Editing a nanobody against ribosomal protein uS17c

A leucine at the very tip of the target chain marks this site, alongside several isoleucines and a scattering of charged residues. The target is small ribosomal subunit protein uS17c from Cyanidium caldarium, and the binder is a 113-residue nanobody. All structures and changes in binding here come from computation, not measurement.

Target sequence: MSAKEIIGIVITKSLDKTAIVKTQSKSSHERYVKIIKKVKKYTVHDRENISRVGDKVIILQTRPLSKTKRWVIKSIL

Starting nanobody: DVQLQASGGGSVQAGGSLRLSCVASQNLSDKVTMGWYRQVPGSQRERVALIYKSNLNYAGSVEGRFTISRDNAKNSIYLQMNNLKPEDSAVYYCRAYDGGNYWGQGTQVTVSS

A model of the two together, with the target as the first chain:
């Protein structure tokens, strides 16, 4: 199974090497994207502390999935 | 294993310009985030500018004055620094991030008033 990638905005850098990333899902209908978007928050491992609050990032789901459900920073956009 | 070589630092009067270069030892293409950081003695490195594909990110203190660019054919990124201020004086480091982390050696920028 391919690893999942999600685009989001870093909203909190709580503890060292950890970022909280807020994502936006877009509807299949573009003119309603602001009305029906859903916000999800992910706890993301940022071992290299590359991200800052406000960054647009690509996060990558790590494999194998564990009960902690790990995500990592792939890229800063 | 990627090695980064930063160059182009020097001394300049306030209001002047400098262009920094960072050459990677292998082709990183536009698949990785690269950028510039700077550090004054006694402080942590602060982010100055990042580039990933067509996405550019600047620290607020340098926006409008600095321009980051990438030349994939030369495995290089650049930082054009205009209207330099004394507070821009620091050692500048380039960085590449592809899940792992690579730093270049620093190049000193000194801006006198």
């Amino acid at each position: 199974m391919s690893a999942k990638e999600i685009i989001g905005i870093v909203i909190t850098k709580s503890l060292d090497k950890t970022a909280i990333v807020k994502t936006q899902s877009k509807s299949s209908h573009e003119r309603y994207v602001k009305i029906i978007k859903k916000v999800k928050k992910y706890t993301v491992h940022d071992r290299e502390n590359i991200s800052r609050v406000g960054d647009k990032v690509i996060i990558l789901q790590t494999r194998p999935l564990s009960k902690t459900k790990r995500w990592v920073i792939k890229s800063i956009l | 294993d990627v090695q980064l070589q930063a160059s182009g630092g020097g001394s300049v009067q306030a209001g002047g310009s400098l262009r920094l270069s960072c050459v990677a030892s292998q082709n990183l293409s536009d698949k990785v985030t690269m950028g510039w950081y700077r550090q004054v003695p006694g402080s942590q490195r602060e982010r100055v500018a990042l580039i990933y594909k067509s996405n550019l990110n600047y620290a607020g203190s340098v926006e409008g004055r600095f321009t980051i660019s990438r030349d994939n054919a030369k495995n290089s990124i650049y930082l054009q620094m205009n209207n330099l201020k004394p507070e821009d004086s620091a050692v500048y480091y380039c960085r590449a991030y592809d899940g792992g982390n690579y730093w270049g050696q620093g190049t000193q920028v000194t801006v006198s008033s």

Numbering is sequential along each chain and follows no antibody scheme. Every edit is in the binder, and each mutant is built on and compared with the current lead, initially the starting nanobody.

1. Arg95 in CDR3 hydrogen-bonds to the backbone of target Glu48 and rests against target Ile50. Is predicted binding increased, decreased or unchanged by Arg95Phe? Essentially unchanged, so the edit is set aside. The ring keeps the Ile50 contact but loses the hydrogen bond, and binder Tyr97 leaves Glu48. Nonpolar packing may offset those losses.

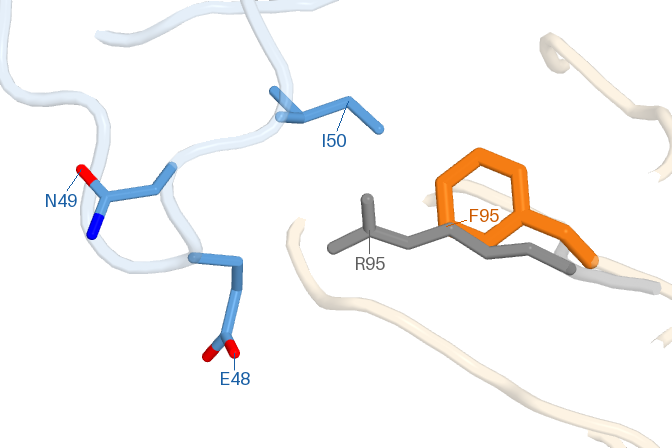
Arg95Phe, with the old side chain gray, the new one orange, and target Glu48, Asn49 and Ile50 blue. Here and below, any dashes link polar atoms that lie close in one sampled model; the text counts only contacts that most of the models share.

2. Asn55 in CDR2 lies against the target's terminal Leu77. Is Asn55Leu predicted to gain affinity? No, it loses a great deal and is discarded. No reliable bound arrangement emerges, so contacts cannot explain why pairing two leucines fares so poorly.

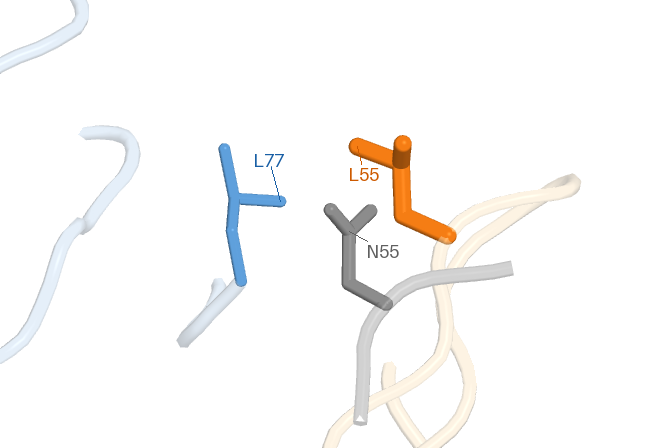
Asn55Leu beside target Leu77.

3. In CDR2, Tyr52 covers target Ile58, Ser75 and Leu77, and Asn55 meets Leu77. In CDR3, Arg95 contacts target Glu48 and Ile50, and Gly99 grazes target Arg47. What is the predicted effect of Tyr52Trp, Asn55Asp, Arg95Pro and Gly99Ala together? Strongly negative, and the mutant cannot be placed with confidence. Proline may distort the base of CDR3, but no single edit can be blamed.

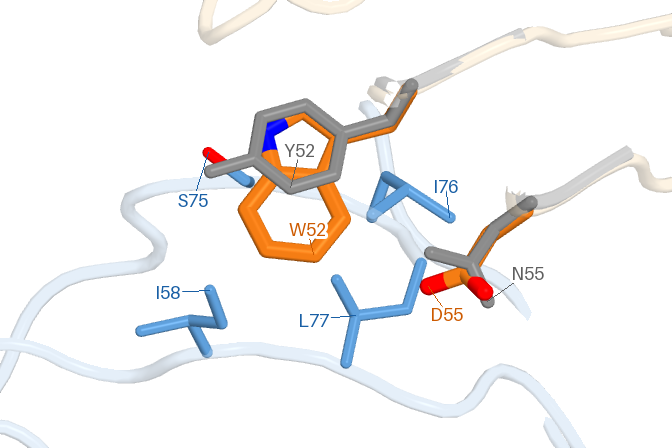
Tyr52Trp and Asn55Asp laid onto the earlier design's pose, near target Ile58, Ser75 and Leu77.

4. Binder Asn57 brushes target Arg52, Asp55 and Leu77, binder Asn101 leans on target Glu48, and Asn55 and Arg95 sit as before. Do Asn55Leu, Asn57Arg, Arg95Val and Asn101Arg strengthen, weaken or preserve binding? They weaken it greatly, by this estimate, leaving no trustworthy complex. Asn55Leu, damaging alone, could be enough to account for this.

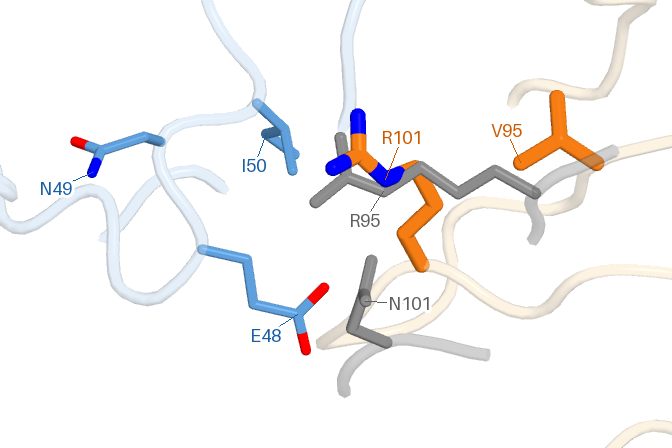
Asn101Arg and Arg95Val near target Glu48, Asn49 and Ile50.

5. Asn57 in CDR2 still only skims the target, and Asn101 in CDR3 rests on target Glu48. Is computed binding increased, decreased or unchanged by Asn57Gln with Asn101Ser? Increased, and this mutant becomes the current lead. Gln57 hydrogen-bonds to the backbone of target Leu77, while Ser101 bonds to Glu48 through both backbone and side chain. Binder Arg95 trades its hydrogen bond for a salt bridge with Glu48, and binder Gly99 gains a backbone-to-backbone bond with target Lys74. These gains probably outweigh the packing lost by binder Asn55 and Tyr97, though neither edit is isolated.

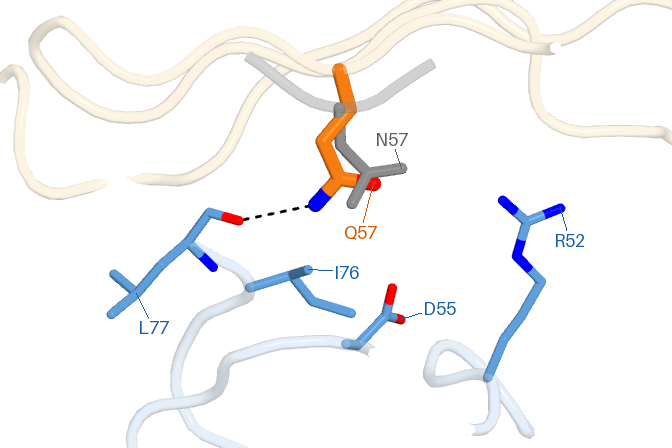
Asn57Gln among target Arg52, Asp55, Ile76 and Leu77.

6. Binder Gly99 now pairs with the backbone of target Lys74. Is Gly99Phe a gain-of-affinity edit? No, predicted affinity falls, and glycine stays. The ring reaches target Leu60 and binder Asn55 regains target Leu77, but the backbone bond disappears, as does binder Thr33's packing on target Ile76. Accommodating the ring seems to cost more than it returns.

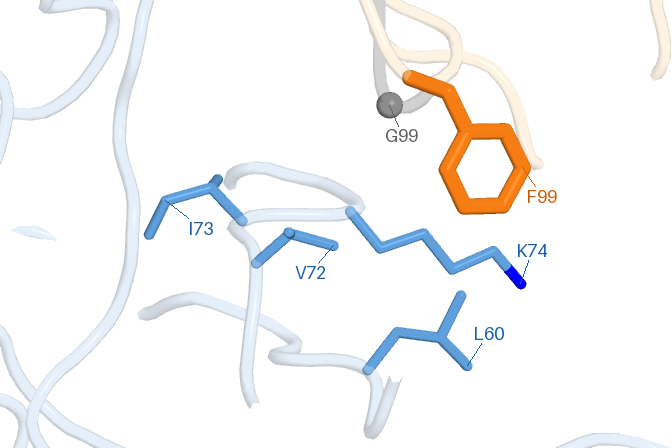
Gly99Phe with target Leu60, Val72, Ile73 and Lys74.

7. Binder Arg95 now forms a salt bridge with target Glu48 and touches target Ile50. What is the predicted effect of Arg95Phe here? Positive, and the edit is carried forward. Phe95 keeps the Ile50 contact and gives up the bridge. The same edit is neutral in mutant 1, so context matters: with binder Ser101 holding Glu48, position 95 may be free to specialize in nonpolar packing.

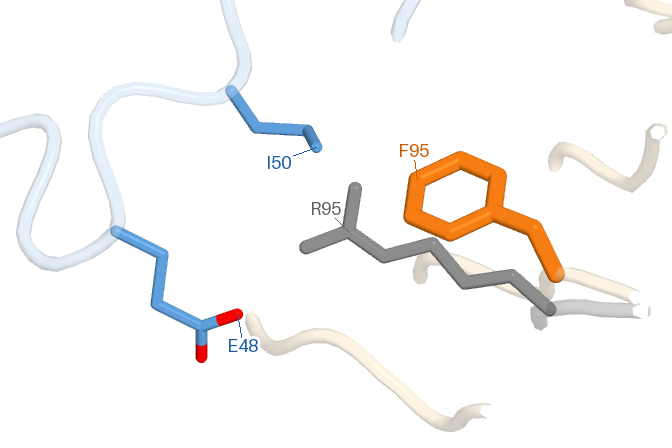
Arg95Phe beside target Glu48 and Ile50.

8. Binder Tyr52 spans target Ile58, Ser75 and Leu77, and Asp98 in CDR3 forms a salt bridge with target Lys74. Do Tyr52Ser and Asp98Pro strengthen, weaken or preserve binding? They weaken it sharply, by this estimate. Both new residues scarcely reach the target, and binder Gly99 and Ser101 lose their backbone bonds, despite new contacts elsewhere. Serine is probably too small to replace the ring, and proline may reshape CDR3.

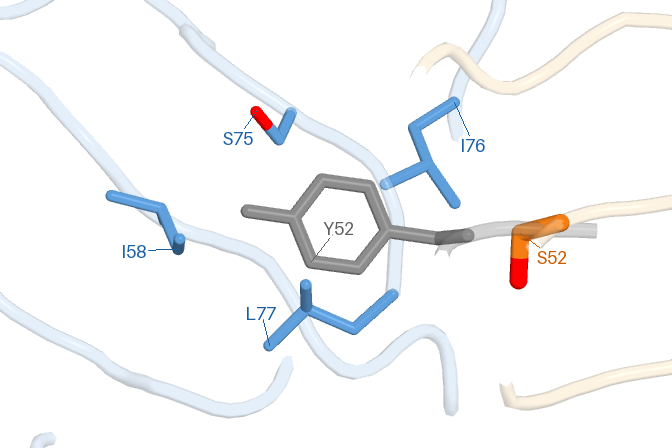
Tyr52Ser facing target Ile58, Ser75, Ile76 and Leu77.

9. Lys31 in CDR1 grazes target Ser75. In CDR3, Asp98 and Gly99 hold target Lys74, and Gly100 skims target Glu48. Is modelled binding increased, decreased or unchanged by Lys31Asp, Asp98Asn, Gly99Leu and Gly100Arg? Increased, and all four enter the current lead. The backbone of Asp31 bonds to Ser75, while Leu99 keeps the backbone bond to Lys74 and also packs against it. Those gains may outweigh the salt bridge lost at Asn98 and the like charges of Arg100 and nearby target Arg47, but the credit cannot be divided.

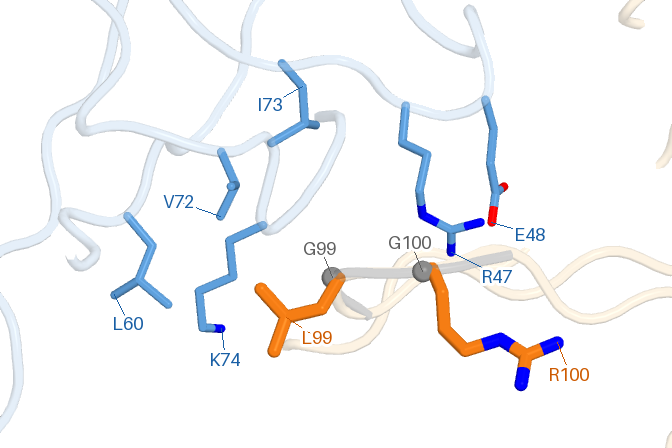
Gly99Leu and Gly100Arg near target Arg47, Glu48, Leu60 and Lys74.

10. Thr33 in CDR1 packs against target Ile76 and hydrogen-bonds to its backbone. Binder Tyr52 covers its usual patch, while Phe95 meets target Ile50 and Leu99 holds target Lys74. Do Thr33Ile, Tyr52Trp, Phe95Val and Leu99Glu gain affinity? No, predicted affinity drops steeply, with no dependable pose. Removing threonine's hydroxyl is one plausible cause among several.

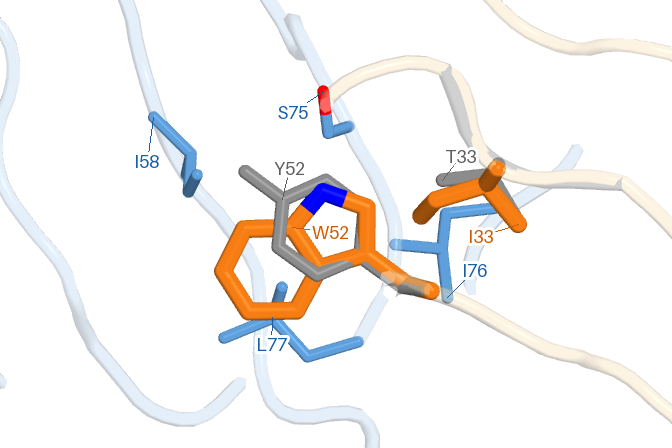
Tyr52Trp and Thr33Ile laid onto the earlier design's pose, near target Ile58, Ile76 and Leu77.

11. Tyr97 in CDR3 lies across target Ile50, Ile73 and Lys74 and hydrogen-bonds to the Ile73 backbone. What is the expected effect of Tyr97Phe? Neutral, so tyrosine remains. Phe97 loses the bond, keeps the packing and adds target Ser75, suggesting that the ring matters more than its hydroxyl.

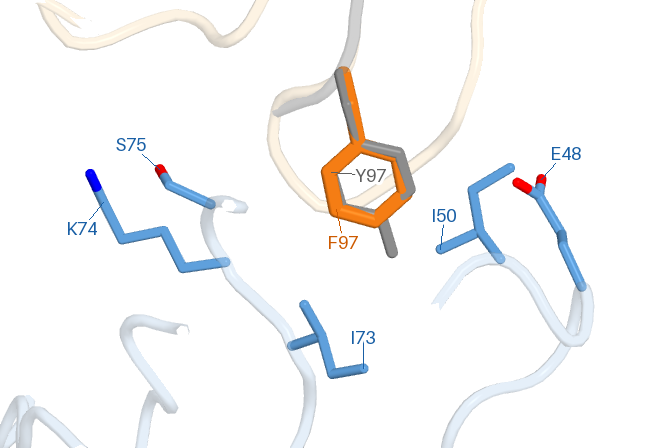
Tyr97Phe among target Ile50, Ile73, Lys74 and Ser75.

12. Leu50 in CDR2 touches target Ile76. Binder Phe95 and Tyr97 share target Ile50, and binder Ser101 bonds to target Glu48. Do Leu50Met, Phe95Trp, Tyr97Arg and Ser101Leu strengthen, weaken or preserve binding? They weaken it severely, by this estimate. Without a credible complex the cause is uncertain, though arginine would bring charge to a largely nonpolar patch and leucine lacks serine's hydroxyl.

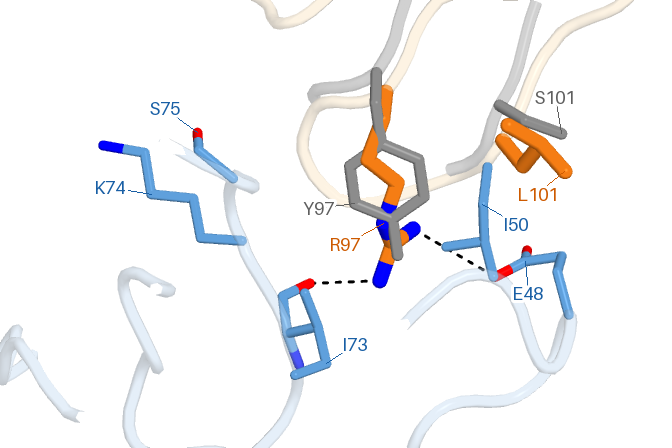
Tyr97Arg and Ser101Leu with target Glu48, Ile50, Ile73 and Lys74.

13. Binder Thr33 both packs against and bonds to target Ile76. Is predicted binding increased, decreased or unchanged by Thr33Tyr? Greatly decreased, and the mutant finds no convincing placement. A position so near the target backbone probably has no room for a ring.

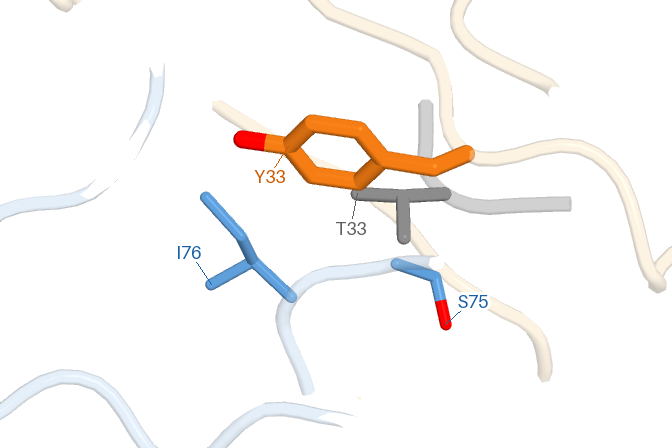
Thr33Tyr beside target Ser75 and Ile76.

14. Binder Leu50 rests on target Ile76, and binder Tyr52 on target Ile58, Ser75 and Leu77. Is Leu50Lys with Tyr52Trp a gain-of-affinity pair? No, it reduces predicted affinity. Lys50 keeps the Ile76 contact and bonds to the Leu77 backbone, but binder Gln57 loses its own bond there. Trp52 retains only Leu77. The narrower coverage may explain the decline, although binder Tyr37 and Trp103 now reach target Ile50.

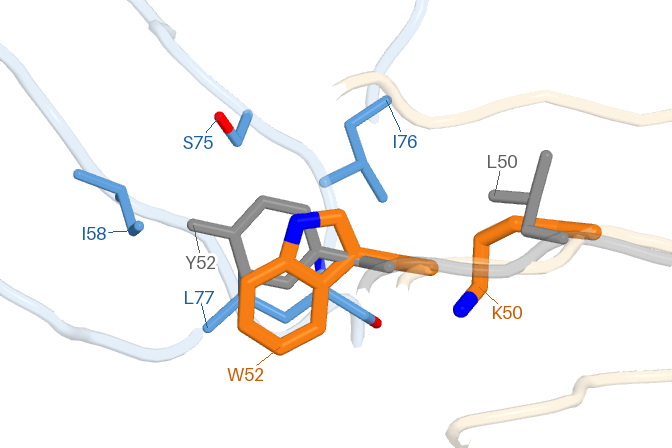
Tyr52Trp and Leu50Lys near target Ile58, Ser75, Ile76 and Leu77.

15. In CDR3, Phe95 meets target Ile50, Asn98 grazes target Lys74, Arg100 sits near target Arg47, and Ser101 bonds to target Glu48. What is the computed effect of Phe95Trp, Asn98Ile, Arg100Asp and Ser101Ala? Strongly negative. Trp95 still meets Ile50, but Ile98 makes no lasting contact. Asp100 gains a salt bridge with target Arg47 yet lies near the negative Glu48. Ala101 merely rests on Glu48, and binder Leu99 loses its backbone bond. The missing hydrogen bonds may well outweigh the new charge pair.

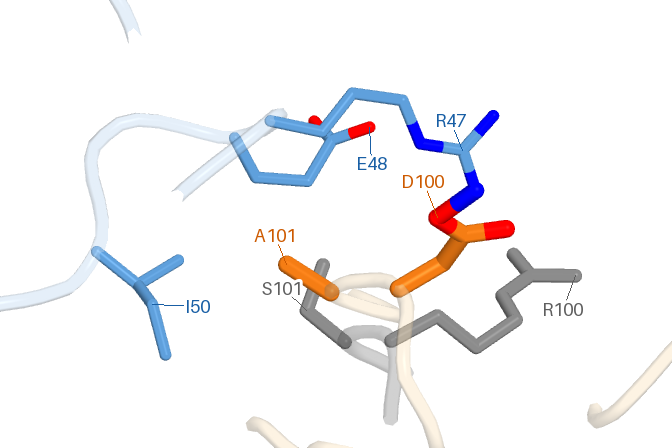
Arg100Asp and Ser101Ala with target Arg47, Glu48 and Ile50.

16. Binder Asp31 bonds through its backbone to target Ser75. Does Asp31Glu strengthen, weaken or preserve binding? It preserves it, by this estimate, and aspartate stays. The longer Glu31 keeps that bond and adds a salt bridge with target Lys74. Competition from water may leave such a bridge with little net value.

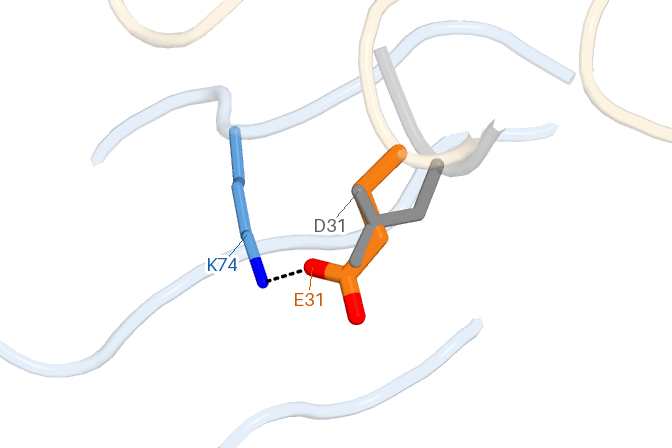
Asp31Glu beside target Lys74.

17. Binder Thr33 still holds target Ile76 by packing and a hydrogen bond. Is expected binding increased, decreased or unchanged by Thr33Pro? Decreased, by a wide margin. Pro33 only brushes target Ser75 and Ile76, and binder Tyr52 slips off target Ile58 and Ser75, though binder Tyr97 and Trp103 gain some packing. Proline has neither a hydroxyl nor a backbone NH, and losing the bond may loosen the neighbouring contacts.

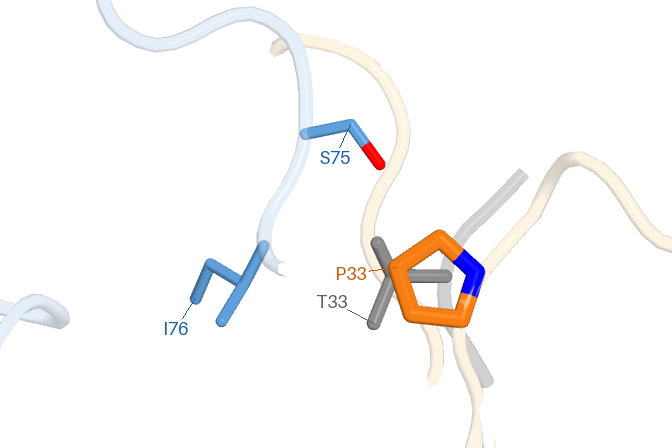
Thr33Pro beside target Ser75 and Ile76.

The best design overall is mutant 9, which carries Lys31Asp, Asn57Gln, Arg95Phe, Asp98Asn, Gly99Leu, Gly100Arg and Asn101Ser. It is predicted to bind far better than the starting nanobody, with moderate confidence in the modelled interface.

Final nanobody: DVQLQASGGGSVQAGGSLRLSCVASQNLSDDVTMGWYRQVPGSQRERVALIYKSNLQYAGSVEGRFTISRDNAKNSIYLQMNNLKPEDSAVYYCFAYNLRSYWGQGTQVTVSS

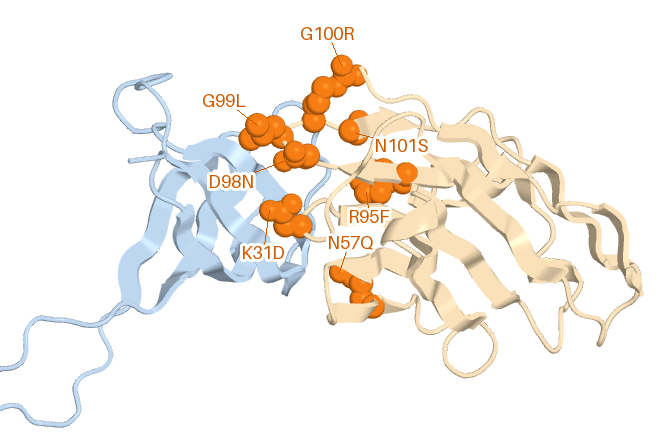
The final complex, with the target pale blue, the binder pale orange and side chains that differ from the start as orange spheres.

The predictions favor a binder that hydrogen-bonds along the target's last strand, from Ile73 to Leu77, while covering the nonpolar side chains nearby. On the binder, that means a small, hydroxyl-bearing Thr33, Leu50 against target Ile76, Tyr52 across target Ile58 and Leu77, and a Gln57 long enough to reach the backbone. Position 99 should keep its backbone bond to target Lys74, as glycine and leucine can, and either acidic residue serves at 31.

At the target's Glu48 and Ile50 loop, the favored combination is Ser101 for hydrogen bonding, with Phe95 and either tyrosine or phenylalanine at 97 for packing. The binder's framework Arg47 bonds to the backbone of target Ile50 and pairs with target Asp55, although no mutant tests its importance.

The predictions argue directly against tyrosine or proline at binder position 33, leucine at 55 and phenylalanine at 99. Replacing Tyr52 or putting proline in CDR3 also fares poorly, though only in combination with other edits. Salt bridges appear to offer little in these mutants, and are best not gained at the expense of backbone hydrogen bonds or aromatic packing.